# Redesigning a minibinder against human Mucin-6

The target was human Mucin-6 (MUC6), with this sequence: GHCSLEGGSFVTTFDARPYRFHGTCTYILLQSPQLPEDGALMAVYDKSGVSHSETSLVAVVYLSRQDKIVISQDEVVTNNGEAKWLPYKTRNITVFRQTSTHLQMATSFGLELVVQLRPIFQAYVTVGPQFRGQTRGLCGNFNGDTTDDFTTSMGIAEGTASLFVDSWRAGNCPAALERETDPCS

The starting design was a 91-residue minibinder: GSEELFERAKELIRRAIEAARRGDFEEAKRLLDEAFKLIEEAARRGLDEELIEALRYAAKLVREGIEAGNPRLIRLAEYILMIVYWEVERR

Co-folded model of the target and the binder:
Amino acid sequence: GHCSLEGGSFVTTFDARPYRFHGTCTYILLQSPQLPEDGALMAVYDKSGVSHSETSLVAVVYLSRQDKIVISQDEVVTNNGEAKWLPYKTRNITVFRQTSTHLQMATSFGLELVVQLRPIFQAYVTVGPQFRGQTRGLCGNFNGDTTDDFTTSMGIAEGTASLFVDSWRAGNCPAALERETDPCS
Amino acid sequence: GSEELFERAKELIRRAIEAARRGDFEEAKRLLDEAFKLIEEAARRGLDEELIEALRYAAKLVREGIEAGNPRLIRLAEYILMIVYWEVERR
């Protein structure tokens, strides 16, 4: 299964359903029982241009009980808050420079992440067949049916990307100041 | 409780990052000093060592970023703090 995160906040799910959203938060891309140690893959989006509605990917995060790997648009890779020189390896995960413009996170559990650093920060998620029907998040449920790929964190299939994406928020949004009318709140 | 200390330390670090971004380095340093105190108290009470280390490192990065004039370190601290928020919410 293939899920992509491309410029202008475009996403294509594991079931090949494309959508776009405008958000400045951290979102869950992929959760699955197939990821060890309660693993999750997350994406961070922020404002990317002069238009108030333009957002883009600025970091991808793999989070588990043992590893908290951040790959950022400024080409820094950290694990558990420490910057790492590549190639970087744990027992189950290897992060390395695939080309001058791409990094790869390879795993022993069927998840592969390729991050394009230049010219635009983009991400490509590949999962093995054991994930079929067992994924949740912005990459969809990988069940071969695009009609329920917009399933929210509460298990409700939505018809619009915006409600679906909002349900997968995973933390504080870094861009709160663009809507601030009360400087003390 | 020790959870309250941890939550207060997280908020202090977030506020320190905001202060540093607007150039209010005295306020940022004051907030970090208080955050370090709460982090160490939470550590003594046996909170999750991994989360405690993440907060220590985030606070250290903000301080170093201010002292070196390096906004990349402050941004890295923000990513670390985001991970801490997510880890708490997962539970």
């Amino acid at each position: 299964g293939h899920c992509s995160l491309e410029g202008g906040s475009f996403v294509t799910t594991f079931d090949a359903r494309p959508y776009r959203f405008h958000g400045t938060c951290t979102y869950i891309l992929l959760q699955s029982p197939q990821l060890p140690e309660d693993g999750a893959l997350m994406a961070v989006y922020d404002k990317s241009g002069v238009s108030h509605s333009e957002t883009s990917l600025v970091a991808v995060v793999y989070l588990s009980r043992q590893d908290k790997i951040v790959i950022s648009q400024d080409e820094v890779v950290t694990n558990n808050g420490e910057a790492k020189w590549l190639p970087y390896k744990t027992r189950n995960i290897t992060v390395f420079r695939q080309t001058s413009t791409h990094l790869q996170m390879a795993t022993s559990f069927g998840l592969e992440l390729v991050v394009q650093l230049r010219p635009i920060f983009q991400a490509y998620v590949t999962v093995g067949p054991q994930f079929r029907g067992q994924t949740r998040g912005l990459c969809g449920n990988f069940n071969g049916d695009t009609t329920d790929d917009f399933t929210t964190s509460m298990g409700i299939a939505e018809g619009t990307a915006s409600l679906f994406v909002d349900s997968w928020r995973a933390g504080n949004c870094p861009a709160a100041l663009e809507r601030e009318t009360d400087p003390c709140s | 409780g020790s959870e309250e200390l941890f939550e207060r330390a997280k908020e202090l670090i977030r506020r320190a990052i905001e202060a540093a971004r607007r150039g209010d380095f005295e306020e940022a340093k004051r907030l970090l000093d208080e955050a370090f105190k709460l982090i160490e108290e939470a550590a003594r009470r046996g909170l999750d060592e991994e989360l405690i280390e993440a907060l220590r490192y985030a606070a250290k990065l903000v301080r170093e970023g201010i002292e070196a004039g390096n906004p990349r370190l402050i941004r890295l601290a923000e990513y670390i703090l985001m991970i801490v928020y997510w880890e708490v919410e997962r539970r």

Nothing here was measured at the bench; the structures and all effects on binding are computational predictions.

## Round 1

Four binder mutations came together: tyrosine 57 to histidine in helix 3, and tyrosine 79 to leucine, methionine 82 to glutamine and isoleucine 83 to tyrosine in helix 4. Next to the starting design, the variant was predicted to bind equally poorly. Neither could be placed reliably on the target, so there were no contacts to compare, and the starting design stayed.

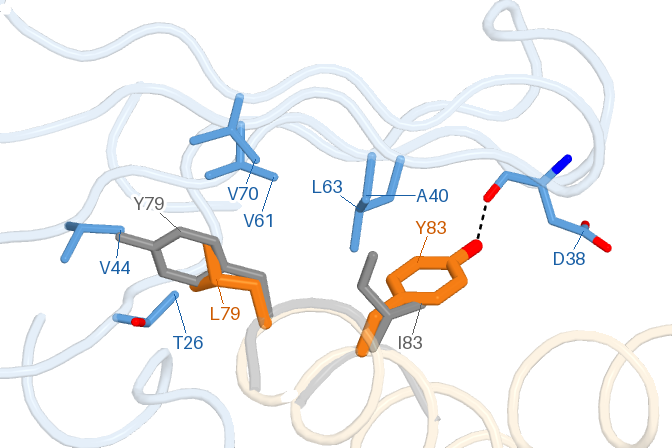
Tyrosine 79 to leucine and isoleucine 83 to tyrosine, with the old binder laid onto the new pose, old side chains gray, new ones orange, and target residues including Val44, Val61 and Leu63 blue. Dashes in these pictures mark polar contacts in a single prediction; some don't hold up in repeat predictions, and the text doesn't count them.

## Round 2

This round changed arginine 14 to aspartate and glutamate 18 to tyrosine in helix 1, and arginine 72 to lysine, glutamate 78 to leucine and methionine 82 to leucine in helix 4. With these mutations, the modelled complex seemed far more tightly bound, and all five were carried forward.

A defined pose emerged. The binder's Leu82 sat against Thr26, Met42 and Val61 on the target's strands. Its Asp14 and Tyr18 met the target's Pro174, and its Lys72 lay against the target's Asp74, while Leu78 found no lasting partner. Leucine suits a largely nonpolar sheet, and aromatic rings stack well on proline, so both may have helped, but no mutation was isolated.

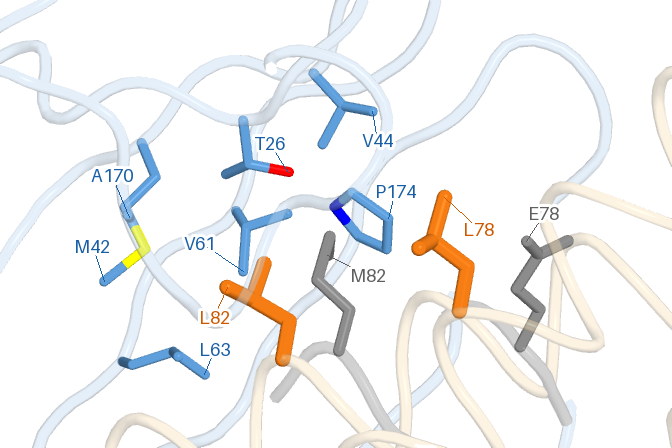
Methionine 82 to leucine and glutamate 78 to leucine, with target residues including Thr26, Met42, Val61 and Pro174.

## Round 3

Helix 4 received tyrosine 79 to tryptophan, isoleucine 80 to leucine and isoleucine 83 to valine. Against the best design so far, the variant was predicted to bind far more weakly, and it was dropped.

The binder's Tyr79 had rested on the target's Ala59, Val70 and Ser72, and its Ile83 on Leu63, Lys68 and Asn79; Ile80 had no persistent contact. Afterwards there was no reliable pose. Reshaping two contacting side chains at once may have unsettled this particular arrangement, though the responsibility could not be assigned.

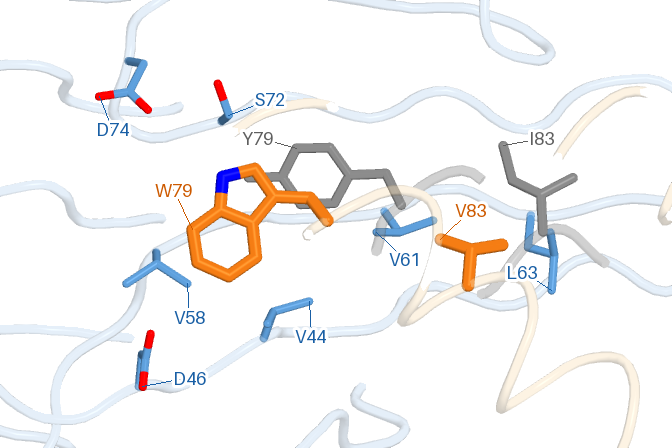
Tyrosine 79 to tryptophan and isoleucine 83 to valine, with target residues including Val44, Val58, Leu63 and Ser72.

## Round 4

Glutamate 64 to tyrosine, in helix 3, was paired with isoleucine 80 to leucine. The predicted effect on binding, judged against the best design so far, was a large reduction, and neither was kept. Neither original residue had touched the target consistently, yet the variant lost its defined pose. The contacts did not explain why.

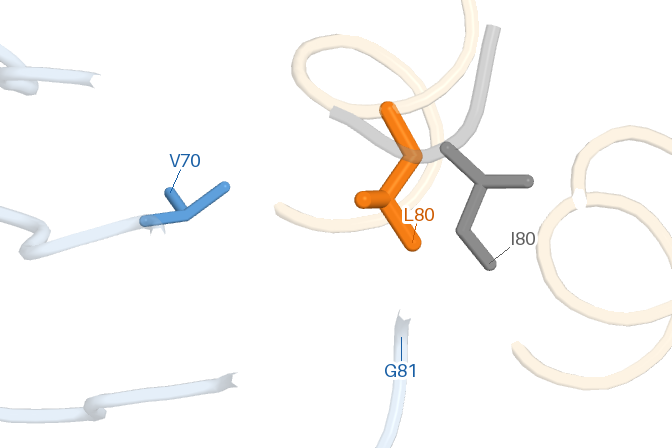
Isoleucine 80 to leucine, with the target's Val70 and Gly81.

## Round 5

Isoleucine 80 to leucine came next with leucine 82 to threonine. The pair reduced predicted affinity for the target and was discarded.

The binder's Leu82 had covered the target's Thr26, Met42 and Val61, and the variant could no longer be placed with confidence. A small polar threonine would plausibly serve that patch less well, although the mutation at position 80 may also have contributed.

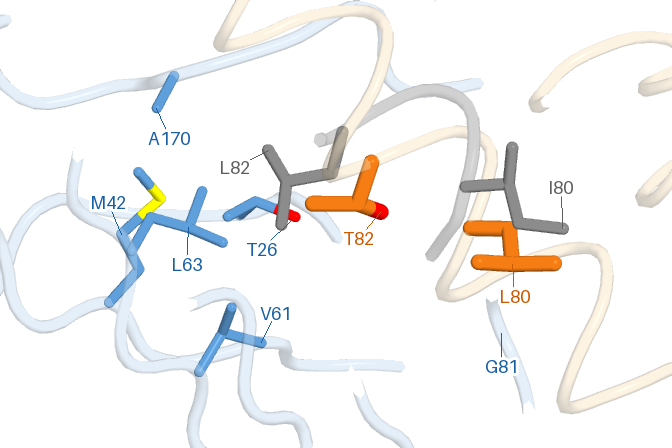
Leucine 82 to threonine and isoleucine 80 to leucine, with target residues including Thr26, Met42, Val61 and Gly81.

## Round 6

Helix 3 took glutamate 50 to aspartate and glycine 65 to alanine. Carrying these, the binder was probably impaired in predicted binding relative to the best design so far, which stayed in place.

Neither position engaged the target steadily before or after, but the pose moved. The binder's Asp14 gained hydrogen bonding to the target's Asn172, and its Arg15 reached Pro174. Meanwhile, its Trp86 left the target's Met42, and its Glu87 lost both packing and a salt bridge with Lys68. The losses on helix 4 may have outweighed the gains on helix 1.

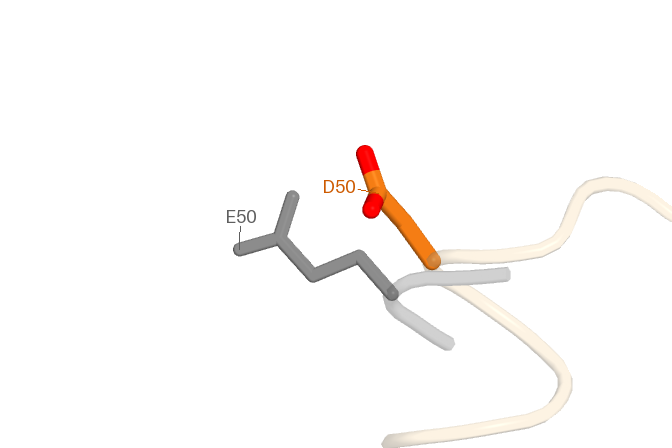
Glutamate 50 to aspartate, with the old binder laid onto the new pose and no target residue near enough to draw.

## Round 7

Two neighbours in helix 4 changed, leucine 76 to valine and alanine 77 to valine. Next to the best design so far, this variant was predicted to bind far better, and both mutations were kept.

The binder's Leu76 had touched Gly81 in a target loop, whereas the valine settled against the target's strand residues Val70, Val76 and Thr78. Position 77 stayed without a regular partner. The pose shifted: the binder's Lys72 gained the target's Val76, its Tyr79 exchanged Val70 and Ser72 for Val58, and its Ile80 replaced Ile83 against Lys68. The shorter side chain at 76 may have let the helix seat better on the sheet, though an indirect effect of Val77 was also possible.

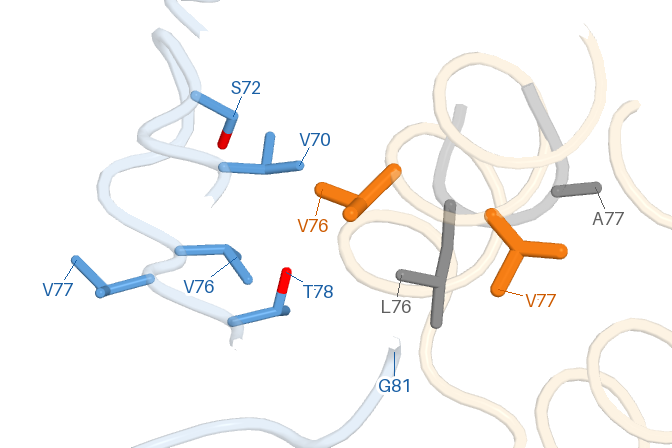
Leucine 76 to valine and alanine 77 to valine, with target residues including Val70, Val76, Thr78 and Gly81.

## Round 8

The only mutation was valine 84 to tyrosine, in helix 4. With it, the modelled complex seemed far more loosely bound, so valine stayed. The binder's Val84 had only grazed the target's Lys68, and with tyrosine no dependable pose remained. There may simply have been no room for a large ring at this edge of the interface.

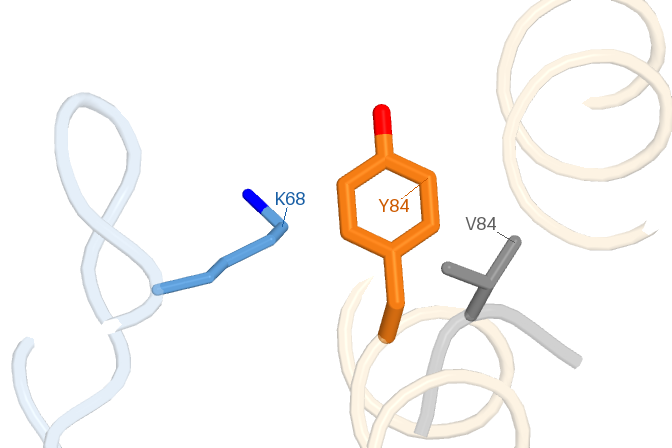
Valine 84 to tyrosine, with the target's Lys68.

## Round 9

This round combined lysine 37 to glutamate in helix 2 with isoleucine 80 to leucine and leucine 82 to valine. Against the best design so far, the variant was predicted to bind more tightly, and all three were carried forward.

Position 37 made no sustained contact, and Leu80 kept the isoleucine's partners, the target's Lys68 and Val70. In the shifted pose, the binder's Leu82 had lain against the target's Asn172, Pro174 and Leu177; valine retained only Pro174. Elsewhere, the binder's Tyr57 gained a hydrogen bond to the target's Asn80, while its Val76 lost touch with the target's Val76.

These contacts did not clearly account for the gain. Leu80 had appeared in three losing variants, so its value may have depended on the pose or the accompanying mutations.

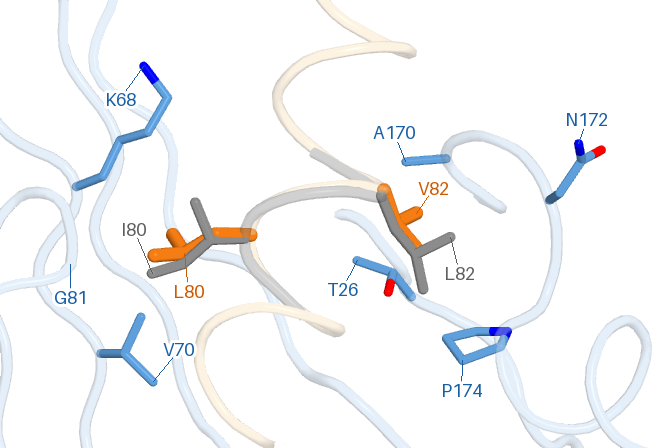
Isoleucine 80 to leucine and leucine 82 to valine, with target residues including Lys68, Val70, Asn172 and Pro174.

## Round 10

Helix 4 received leucine 78 to arginine and tyrosine 79 to tryptophan. The computed effect on binding, judged against the best design so far, was about neutral, and neither was adopted.

The binder's Leu78 had by now been touching the target's Pro174; arginine instead hydrogen-bonded to Ser185. Tryptophan kept the tyrosine's target partners, Val44, Val58 and Ala59, and added Ser72. The binder's Arg75 gained a salt bridge to Asp46 and a hydrogen bond to Gln73, but its Ile83 and Glu87 left the target's Leu63. Gains and losses apparently balanced.

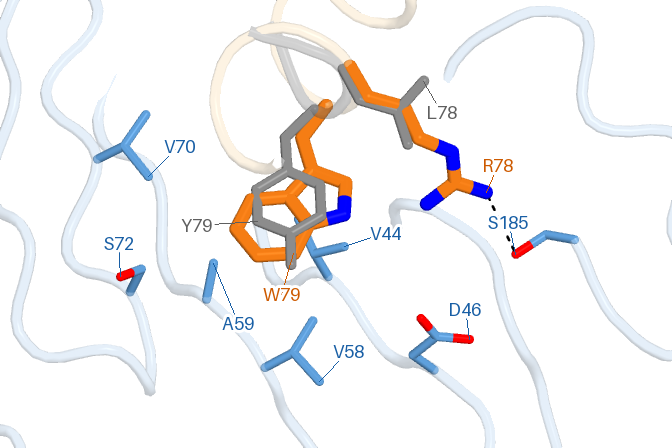
Tyrosine 79 to tryptophan and leucine 78 to arginine, with target residues including Val44, Val58, Ser72 and Ser185.

## Round 11

Leucine 78 to alanine accompanied tyrosine 79 to tryptophan and isoleucine 83 to valine. The set was roughly neutral for predicted affinity and was not kept.

Alanine gave up the target's Pro174, tryptophan again added Ser72, and valine held the same nonpolar target patch as isoleucine: Met42, Val61 and Leu63. The contact from position 78 therefore looked dispensable. Trp79 and Val83, both part of the large loss in round 3, were tolerated in this background.

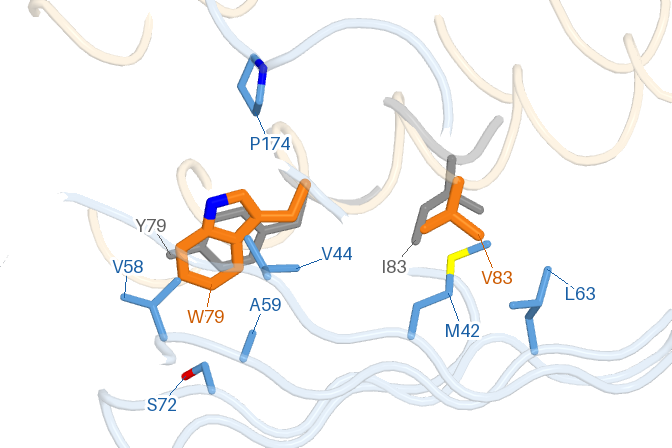
Tyrosine 79 to tryptophan and isoleucine 83 to valine, with target residues including Met42, Val44, Leu63 and Ser72.

## Round 12

Tyrosine 79 to tryptophan was paired with glutamate 89 to aspartate, near the end of helix 4. Carrying both, the binder was essentially unchanged in predicted binding, and the best design so far stood.

Position 89 had no stable target contact either way. The larger ring at 79 added the target's Val70 and Ser72, while the binder's Ile83 lost Leu63 and its Trp86 lost Gly171. Once more, broader contact from tryptophan came with no net benefit.

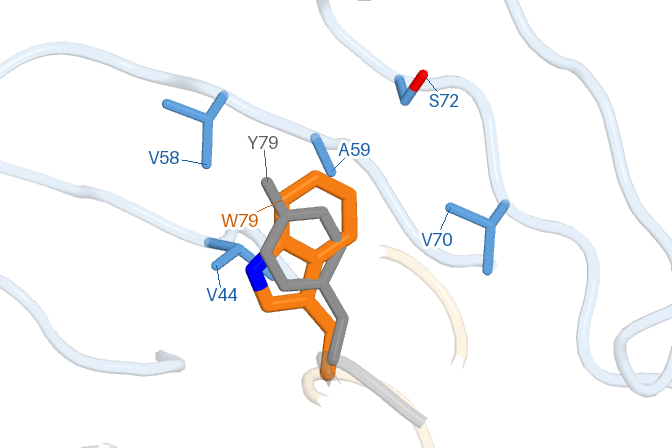
Tyrosine 79 to tryptophan, with the target's Val44, Val58, Ala59, Val70 and Ser72.

## Round 13

Tyrosine 85 to tryptophan, in helix 4, was tried alone. The mutation enhanced predicted affinity for the target and was kept.

Neither ring made a lasting target contact, and the only other change was that the binder's Glu87 came off the target's Leu63. The contacts left the gain unexplained; better packing within the binder is one possibility.

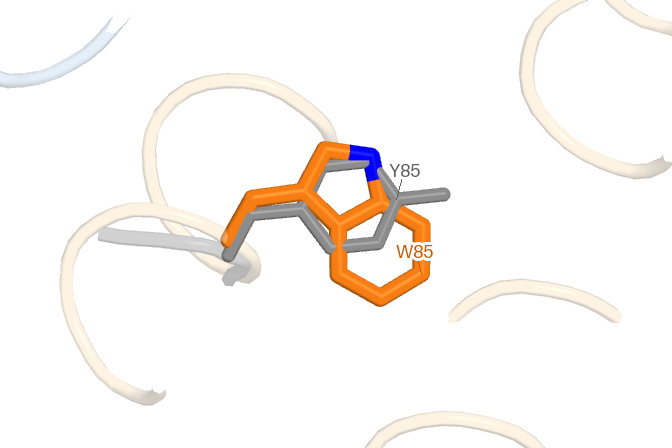
Tyrosine 85 to tryptophan, with no target residue near enough to draw.

## Round 14

Helix 3 took tyrosine 57 to glutamine. Next to the best design so far, the variant was predicted to bind about equally well, and tyrosine stayed.

The binder's Tyr57 had lain against the target's Lys68 and Asn80, hydrogen-bonding to the latter, whereas glutamine merely brushed Lys68. The binder's Arg21 also lost its salt bridge to Glu178, but its Ile83 and Trp86 picked up the target's Lys68 and Leu63, respectively. Either the hydrogen bond mattered little or the new packing compensated.

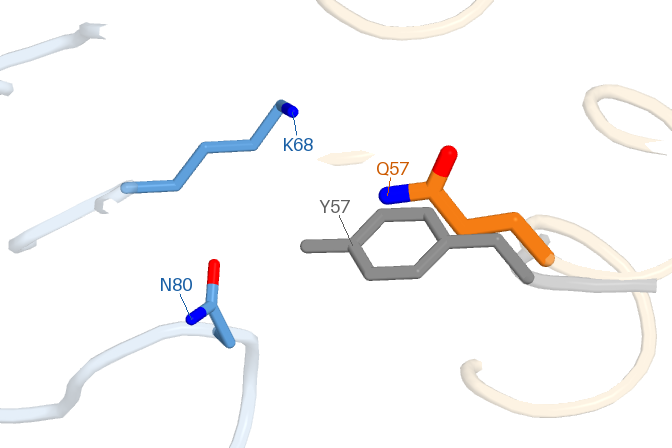
Tyrosine 57 to glutamine, with the target's Lys68 and Asn80.

## The final design and what MUC6 wants

The best design overall came from round 13 and was predicted to bind far better than the start: GSEELFERAKELIDRAIYAARRGDFEEAKRLLDEAFELIEEAARRGLDEELIEALRYAAKLVREGIEAGNPKLIRVVLYLLVIVWWEVERR

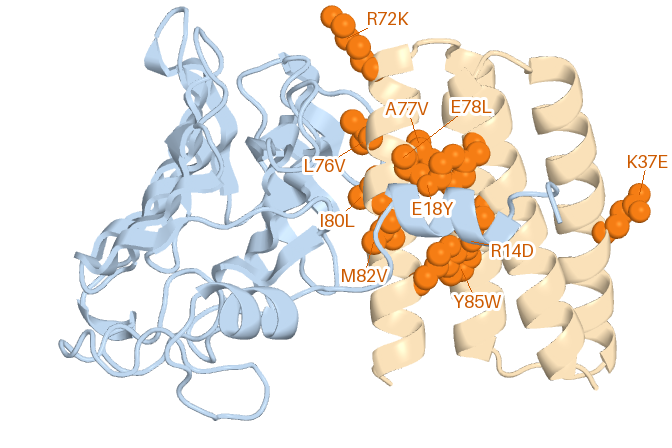
The whole final complex, with the target pale blue, the binder pale orange and side chains that differ from the start as orange spheres.

The predictions favored a nonpolar face of helix 4 laid across the target's strands. That meant a compact valine at binder position 76 against Val70 and Thr78, and an aromatic ring at 79 over Val44, Val58 and Ala59, where tyrosine sufficed. Aliphatic side chains suited position 80, against Lys68 and Val70, and position 83, against Met42, Val61 and Leu63. The binder's Trp86, never varied, covered Ile28, Met42, Ala170 and Gly171.

Helix 1 supplied a second patch, with Tyr18 hydrogen-bonded to the backbone of the target's Pro174 and, like Asp14, resting on Leu177. Salt bridges ran from the binder's Arg21, Arg75 and Glu87 to the target's Glu178, Asp74 and Lys68, respectively, although those binder residues were never mutated.

The predictions also favored tryptophan at binder position 85 and, less certainly, leucine or valine over a polar residue at 82. They argued against tyrosine at 84, and gave no reason to add bulk at 79 merely to touch more of the target.